# Fitting a nanobody to a bacterial DUF6984 protein

The surface this nanobody covered on its target, a bacterial DUF6984 domain-containing protein, was a stretch of β-strands and neighbouring loops. It mixed aromatic and isoleucine side chains with several acidic groups and a lysine.

Target sequence: MKNRRPTVQELSLIEFLVANAFVKIKDNWNGKLLVKPMSDGDMGSLCLCTDDRVSEEKRFFGKIASECKFVDKDGVVVIASLIIDTDGNLFELDIWKTNFEKLIEIPLTFEYLT

Starting nanobody (VHH, 121 residues): QVQLVESGGGLVQAGDSLRLSCAASGLDFSGYWMGWFRQAPGREREFVASISLKGDITYGTDSVKGRFAISRDNAKNTMYLQMNSLKPEDTAVYYCAAGLPGPNEEKYYYWGQGTQVTVSS

The two are predicted to dock like this:
């Protein structure tokens, strides 16, 4: 899969997670964000990078920086986690739809898990 | 570098309790979901329970829910599994793991070597 710009809903979720992060996010990613869908059964997980780092392939999972939840249109709870790499830069949006079905729609509002 | 070390396993009688511990080093413990998995001989590894950064718990099956309690102490970099009312079918090697949300073992990046729990009738 190739990198693309996030949808409005994807960006809204990522912005919410960044604003509520409990660790520092080092990169100035606004306006530069690229996403790549992951092979997770269309639950909506994304690899994250900035457009100046597209060729960088030696990035490592650091830790979860933020979490939220929302309810999908079918009533299923979804957990969204923002991950930073070991350098503190945006790395991944992990989506766990709790019944493992496809994500229908990212909503406009989210619940703070922490 | 990263190490997860389980302890507290052993041989017990049906109906007994055991408390497993998982001591973690070399990672920022507070930044990971922690989970317990188990593997009985000849069976696939199965999800037992996980605990989020803030203590939200997911259990794998109804048979462990109500009998097992997962907890974490971030100040001690340690996760626990309290196992009550043990049954012979709980016999397995128990693994602690650190990773991302959910029961999917592919989401867990770091694993311990396991501790044996044997429950005799």
């Amino acid at each position: 899969m190739k990198n693309r710009r996030p949808t409005v809903q994807e960006l809204s979720l990522i912005e919410f997670l960044v604003a509520n992060a409990f660790v520092k996010i080092k990169d100035n990613w606004n306006g530069k964000l690229l996403v790549k869908p992951m092979s997770d059964g269309d639950m909506g997980s994304l690899c994250l990078c900035t457009d100046d780092r597209v060729s960088e392939e030696k990035r490592f999972f650091g830790k979860i920086a933020s979490e939220c939840k929302f309810v999908d249109k079918d009533g299923v709870v979804v957990i969204a986690s923002l991950i930073i790499d070991t350098d503190g830069n945006l790395f991944e949006l992990d989506i766990w739809k709790t019944n493992f079905e496809k994500l229908i729609e990212i909503p406009l509002t989210f619940e703070y898990l922490t | 570098q990263v190490q997860l070390v389980e302890s507290g396993g052993g041989l017990v009688q049906a109906g007994d309790s055991l408390r497993l511990s998982c001591a973690a080093s070399g990672l920022d413990f507070s930044g990971y979901w922690m989970g317990w998995f188990r593997q009985a001989p000849g069976r696939e590894r199965e999800f037992v329970a996980s605990i989020s950064l803030k203590g939200d718990i997911t259990y794998g099956t109804d048979s462990v829910k109500g009998r097992f309690a997962i907890s974490r102490d971030n100040a001690k970099n340690t996760m626990y599994l309290q196992m009550n009312s043990l049954k012979p079918e709980d016999t397995a090697v128990y693994y602690c793991a650190a990773g991302l949300p959910g029961p999917n073992e592919e989401k867990y990046y770091y694993w311990g070597q396991g501790t044996q729990v044997t429950v005799s009738s």

All structures and binding effects here were computed, not measured in a laboratory. A script chose the swaps and applied them to the baseline, meaning the best design so far. Numbering runs sequentially along each chain rather than following an antibody scheme, and residues belong to the nanobody unless marked as the target's.

## 1. K54S and L100F

K54 in CDR2 only grazed target L113 and T114, while L100 in CDR3 sat among target F61, I64, I83 and D94. Predicted affinity was far lower, and the baseline stayed. No reliable pose emerged. Phenylalanine may have been too bulky for the leucine's niche, although the swaps were not tested separately.

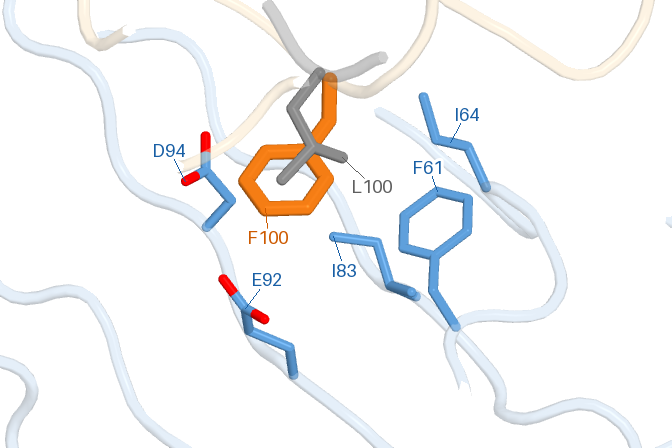
L100F beside target F61, I64, I83 and D94, with the old side chain gray, the new one orange and target residues blue. In every panel, a dashed line is a polar contact in that particular model; the text follows the consensus of the predictions, so the two can differ.

## 2. D28Q and K107E

Both original residues made salt bridges: D28 in CDR1 to target K63, and K107 in CDR3 to target D94. The calculation strongly disfavored the pair and gave no trustworthy pose. Neutralizing one charge and reversing the other probably cost both bridges and set an acid against an acid.

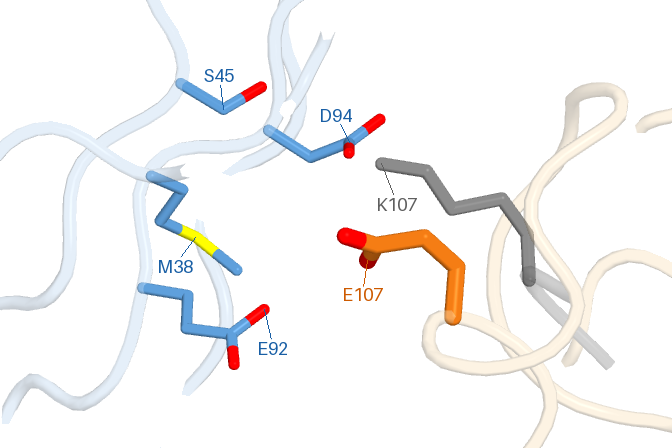
K107E with target M38, S45, E92 and D94.

## 3. G31D and P101E

G31 in CDR1 shared a backbone hydrogen bond with target I64, and P101 in CDR3 rested against target I79, S81 and W96. These swaps were expected to hurt badly. D31 kept the backbone bond and added a salt bridge to target K63, but E101 landed close to target D94. Repulsion between those carboxylates plausibly outweighed the gains.

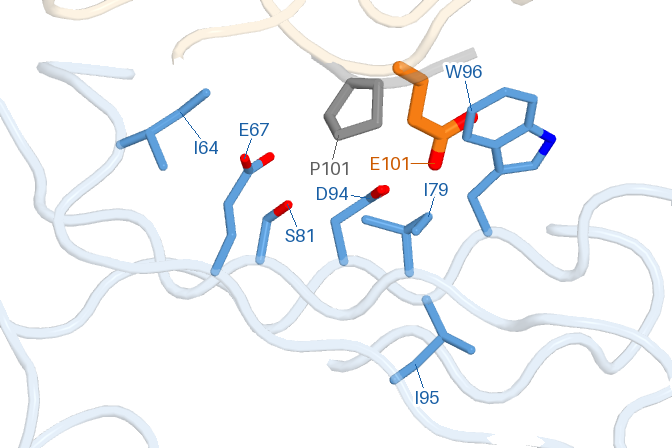
P101E among target I79, S81, D94 and W96.

## 4. S30D and Y32F

In CDR1, S30 had no lasting contact, while Y32 leaned on target F61 and hydrogen-bonded to the backbone of target G62. The pair was predicted to be advantageous and became the baseline.

F32 kept the aromatic contact without the hydrogen bond, D30 remained unengaged, and N104 now met target F100. The tyrosine hydroxyl thus seemed dispensable, but the contacts did not clearly explain the gain or assign it to either swap.

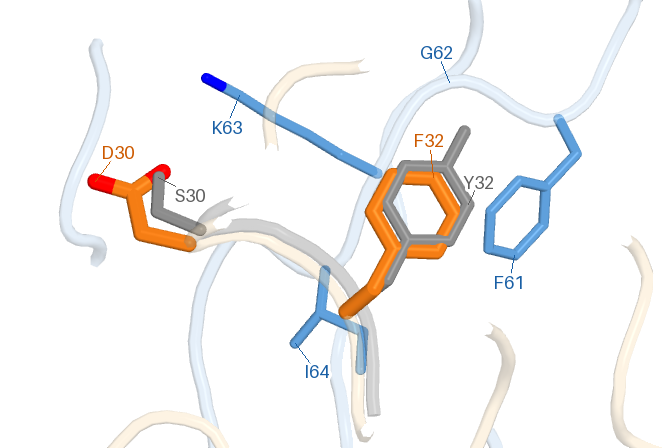
Y32F and S30D near target F61, G62, K63 and I64.

## 5. I57L

I57 in CDR2 made no consistent contact with the target. With leucine there, predicted affinity was higher, and the swap was carried forward.

L57 reached target I79, D56 gained a hydrogen bond to target T114, and Y59 settled against target W96, while N104 left target F100. Moving the side-chain branch away from the backbone may have let CDR2 as a whole sit more comfortably.

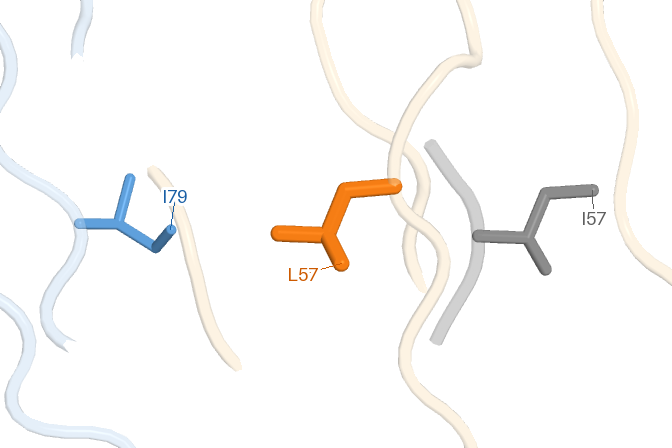
I57L beside target I79.

## 6. D28G and L53W

D28 held its salt bridge with target K63, and L53 in CDR2 lay against target F22, I64 and E67. The combination was predicted to be severely damaging. G28 lost the bridge, W53 found no new partners, and the recent contacts of D56 and L57 disappeared. The missing charge, a bulky indole displacing CDR2, or both could have been responsible.

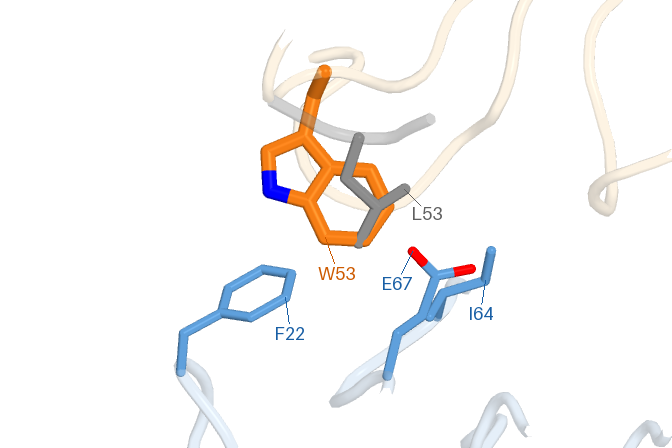
L53W against target F22, I64 and E67.

## 7. K54G and Y109K

K54 now rested on target T114, and Y109 in CDR3 on target F61. The calculation favored this design, so both swaps entered the baseline.

G54 formed a backbone-to-backbone hydrogen bond with target T114, and K109 still touched target F61. W33 added packing against target E67 and P101 against target W96, while L57 left target I79. Glycine may have allowed a closer approach, and lysine may have suited the acidic surface near CDR3, but neither swap was isolated.

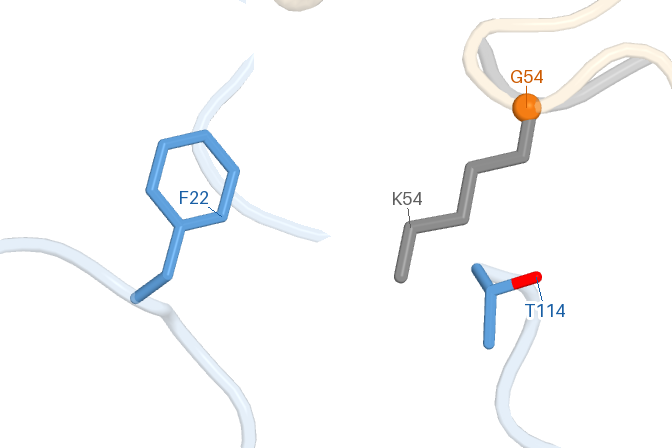
K54G with target F22 and T114.

## 8. G31F and S52A

G31 offered its backbone bond to target I64, and S52 in CDR2 brushed target E67. Predicted affinity was lower, so neither swap was kept. F31 preserved the bond and added contacts with target F22, V23 and K63, while A52 had no steady partner. The contacts did not explain the loss, though glycine's flexibility or serine's hydroxyl may have supported the loop shapes.

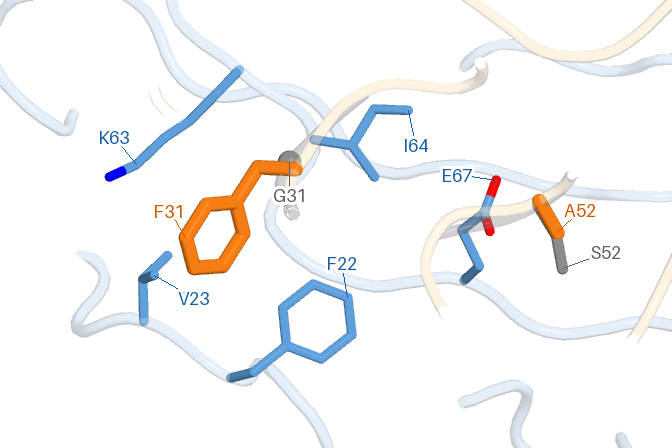
G31F and S52A near target F22, V23, K63, I64 and E67.

## 9. F32Y and W33Y

F32 lay against target F61 and K63. Its neighbour W33 hydrogen-bonded to target E67 and touched target W96. The pair was disfavored by the calculation.

Y32 regained the bond to target G62 but lost target K63. Y33 still bonded to target E67, and traded target W96 for target I64. Losing the tryptophan pairing could have mattered, as could undoing a swap from design 4.

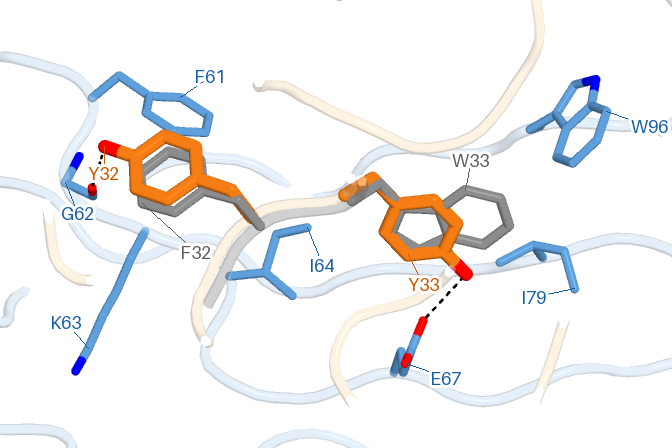
W33Y and F32Y with target F61, G62, K63, I64, E67 and W96.

## 10. F32L and P103R

F32 contacted target F61 and K63, while P103 in CDR3 nestled against target W96 and F100. This design was expected to hurt binding. L32 retained only target F61, whereas R103 kept both aromatic partners. Reduced packing in CDR1 or the loss of proline's rigidity in CDR3 were plausible causes.

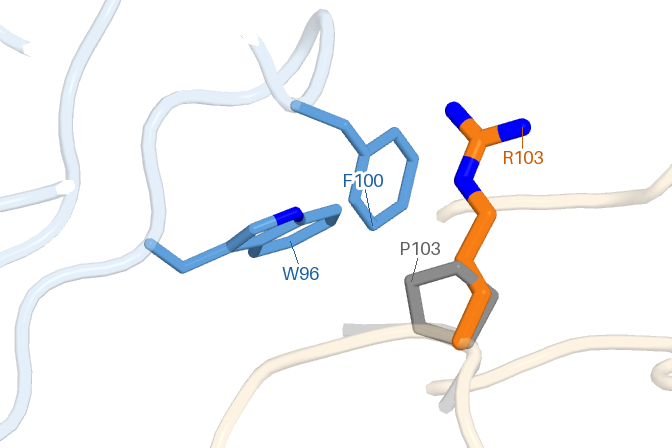
P103R beside target W96 and F100.

## 11. G54L and Y59P

In CDR2, G54 bonded to the backbone of target T114, and Y59 leaned on target W96. The swaps were predicted to be tolerated, with no clear gain, so the baseline stayed. L54 only skimmed target L113 and T114, P59 still met target W96, and L53 picked up target F22. This edge of the interface appeared forgiving.

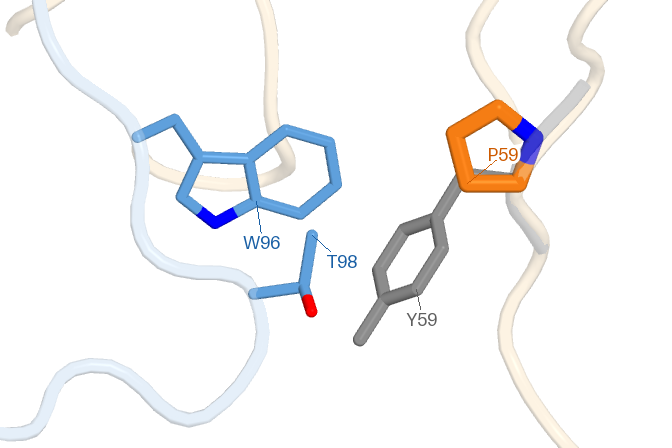
Y59P near target W96 and T98.

## 12. W33F and G102F

W33 engaged target E67 and W96, while G102 in CDR3 lay just within reach of target W96. Predicted affinity fell steeply.

F33, which has no side-chain donor, lost the hydrogen bond and most of its packing. F102 reached target M43, W96 and F100, but P101 came away from target I79. A weakened CDR1 contact and a distorted CDR3 may both have contributed.

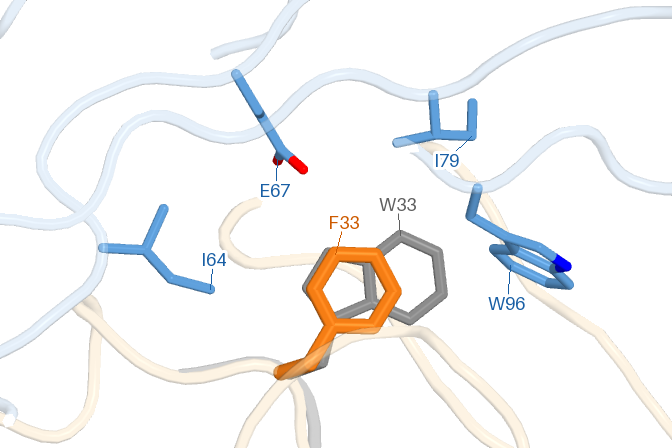
W33F among target I64, E67, I79 and W96.

## 13. L100G and K109R

L100 filled the space among target F61, I64, I83 and D94, and K109 touched target F61. The calculation heavily disfavored this design. G100 made only glancing contacts, while R109 kept its packing and gained a salt bridge to target E92. Emptying the leucine's largely hydrophobic niche probably cost much more than a new ion pair could repay.

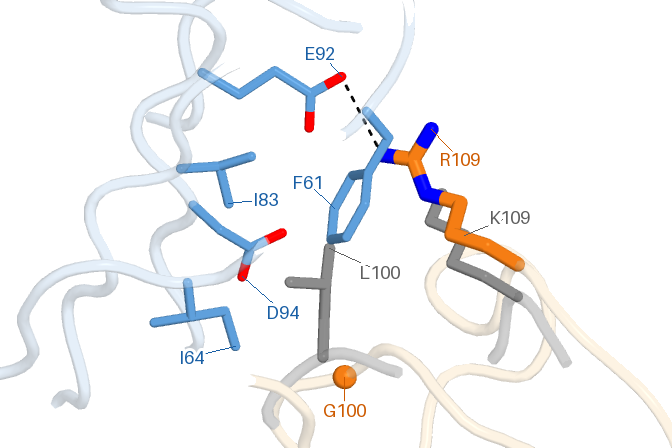
L100G and K109R with target F61, I64, I83, E92 and D94.

## 14. G99I and P103I

In CDR3, G99 lightly touched target I64, and P103 sat against target W96 and F100. The pair was predicted to be very damaging. I99 gained nothing, I103 lost target W96, and F32 slipped off target K63. Glycine and proline have unusual backbone preferences, so β-branched replacements may have disturbed the loop's shape.

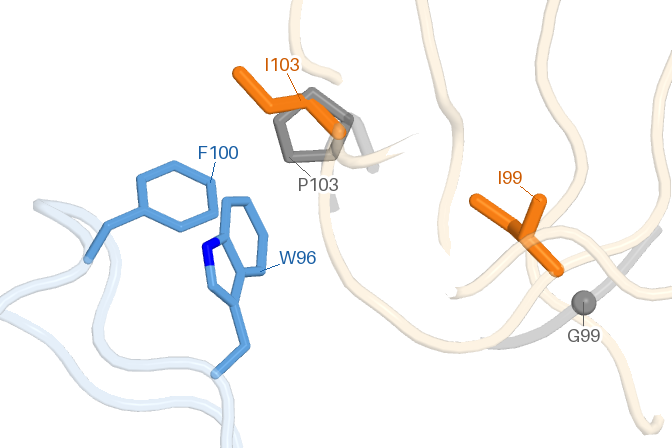
P103I and G99I with target W96 and F100.

## 15. G54S

G54 contributed its backbone hydrogen bond to target T114. With serine, predicted affinity was essentially unchanged, and glycine was retained. S54 lost the bond and merely grazed that residue. This single swap suggested that the bond was worth little, and was unlikely to explain design 7 by itself.

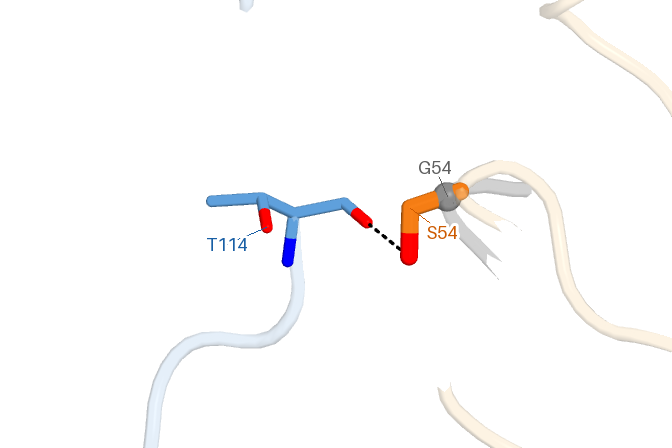
G54S beside target T114.

## 16. G31P and G99I

Both glycines met target I64, G31 through a backbone bond and G99 only faintly. Replacing them was expected to hurt greatly.

The nanobody took a different pose, with P31 disengaged and I99 against target W96 and F100. Proline restricts the backbone and lacks an amide hydrogen, which may have broken the CDR1 pairing. However, G99I had also featured in design 14 and could have shared the blame.

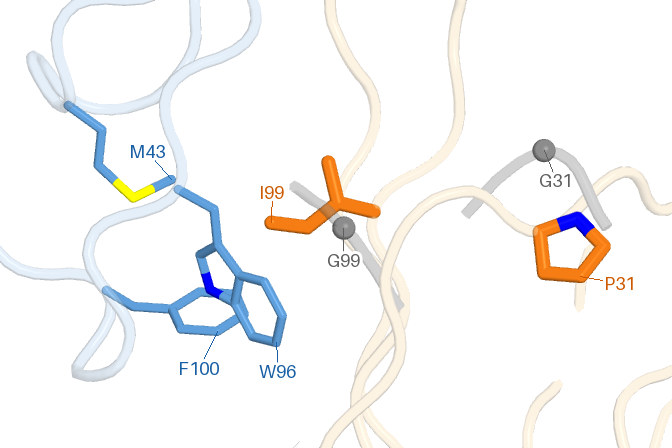
G99I and G31P with target M43, W96 and F100, the old binder laid onto the new pose.

## 17. L53R and Y59A

L53 touched target I64 and E67, and Y59 touched target W96. The calculation had no real preference, leaving the baseline in place. R53 kept the packing, reached target F22, and added a salt bridge to target E67 and a hydrogen bond to the backbone of target L113. A59 lost contact. Gain and loss may have cancelled, or both may have been small.

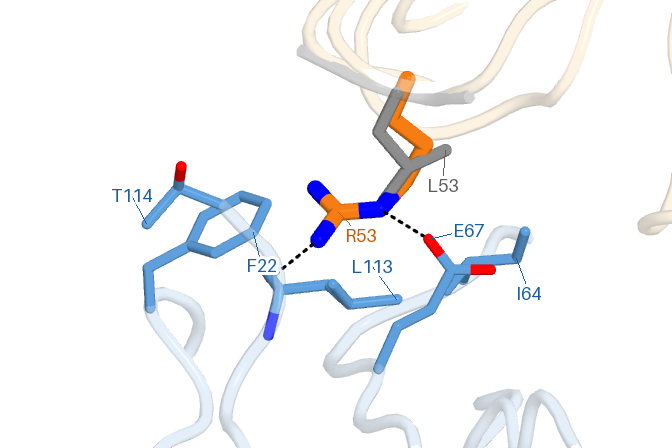
L53R among target F22, I64, E67 and L113.

## 18. L57Q

In this baseline, L57 rested on target L113. Glutamine was predicted to be tolerated but was not adopted. Q57 only brushed target K69 and L113, while L53 gained target F22. Hydrophobic contact at position 57 seemed unnecessary, consistent with design 5 having benefited from the removal of a β-branch.

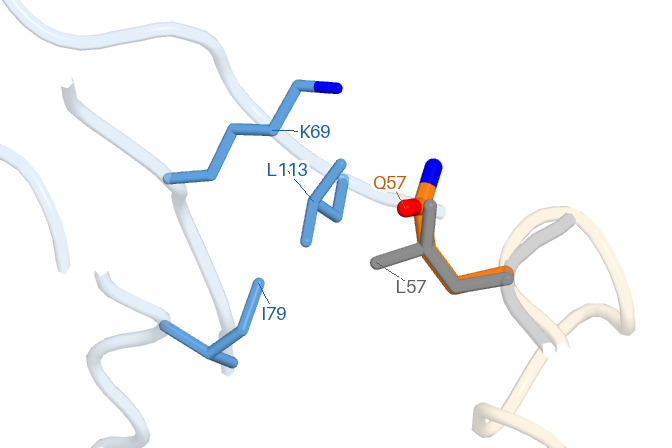
L57Q near target K69, I79 and L113.

## 19. W33I and Y59F

W33 hydrogen-bonded to target E67, and both it and Y59 lay against target W96. Predicted affinity stayed about level, and the baseline was kept.

I33 touched only target I64, while F59 spread across target I79, W96 and T98. L53 added target F22 and a backbone hydrogen bond to target E67. These gains may have compensated for the missing indole, so tryptophan was not strictly required.

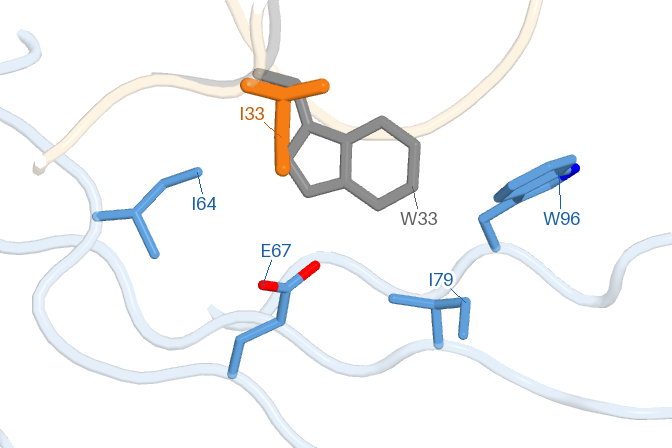
W33I with target I64, E67, I79 and W96.

## The best design and what this target wants

The best design was number 7, carrying S30D, Y32F, K54G, I57L and Y109K. Its predicted affinity was far higher than the starting nanobody's, and its interface was modelled with confidence.

Final sequence: QVQLVESGGGLVQAGDSLRLSCAASGLDFDGFWMGWFRQAPGREREFVASISLGGDLTYGTDSVKGRFAISRDNAKNTMYLQMNSLKPEDTAVYYCAAGLPGPNEEKYKYWGQGTQVTVSS

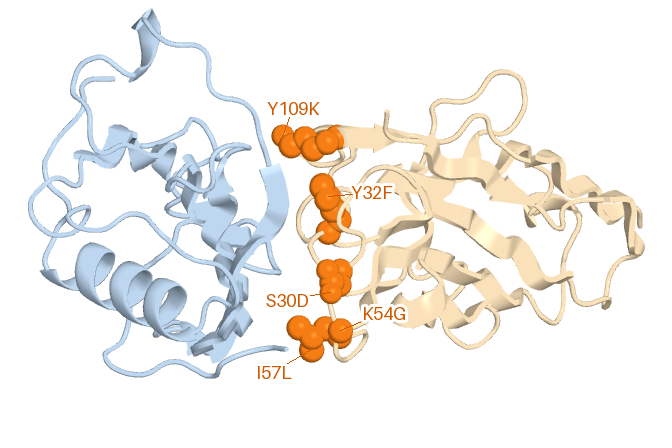
The final complex, with the target pale blue, the nanobody pale orange and side chains differing from the start as orange spheres.

The predictions favored a CDR3 with a medium-sized hydrophobic residue, L100, among target F61, I64 and I83, and with P101 and P103 against the patch around target W96. Complementary charges accompanied this core: D28 for target K63 and K107 for target D94. In CDR1, they favored G31 pairing with the backbone of target I64, phenylalanine at 32, and W33 spanning target E67 and W96, although isoleucine was tolerated there alongside F59. CDR2 positions 54, 57 and 59 accepted more varied chemistry.

The calculation disfavored designs that enlarged or emptied position 100, put acids near target D94, removed the salt bridges, or placed bulky residues at glycines 31, 99 and 102. Most of those swaps came in pairs, so individual blame remained an inference. Still, added contacts repeatedly failed to rescue designs that disturbed these features.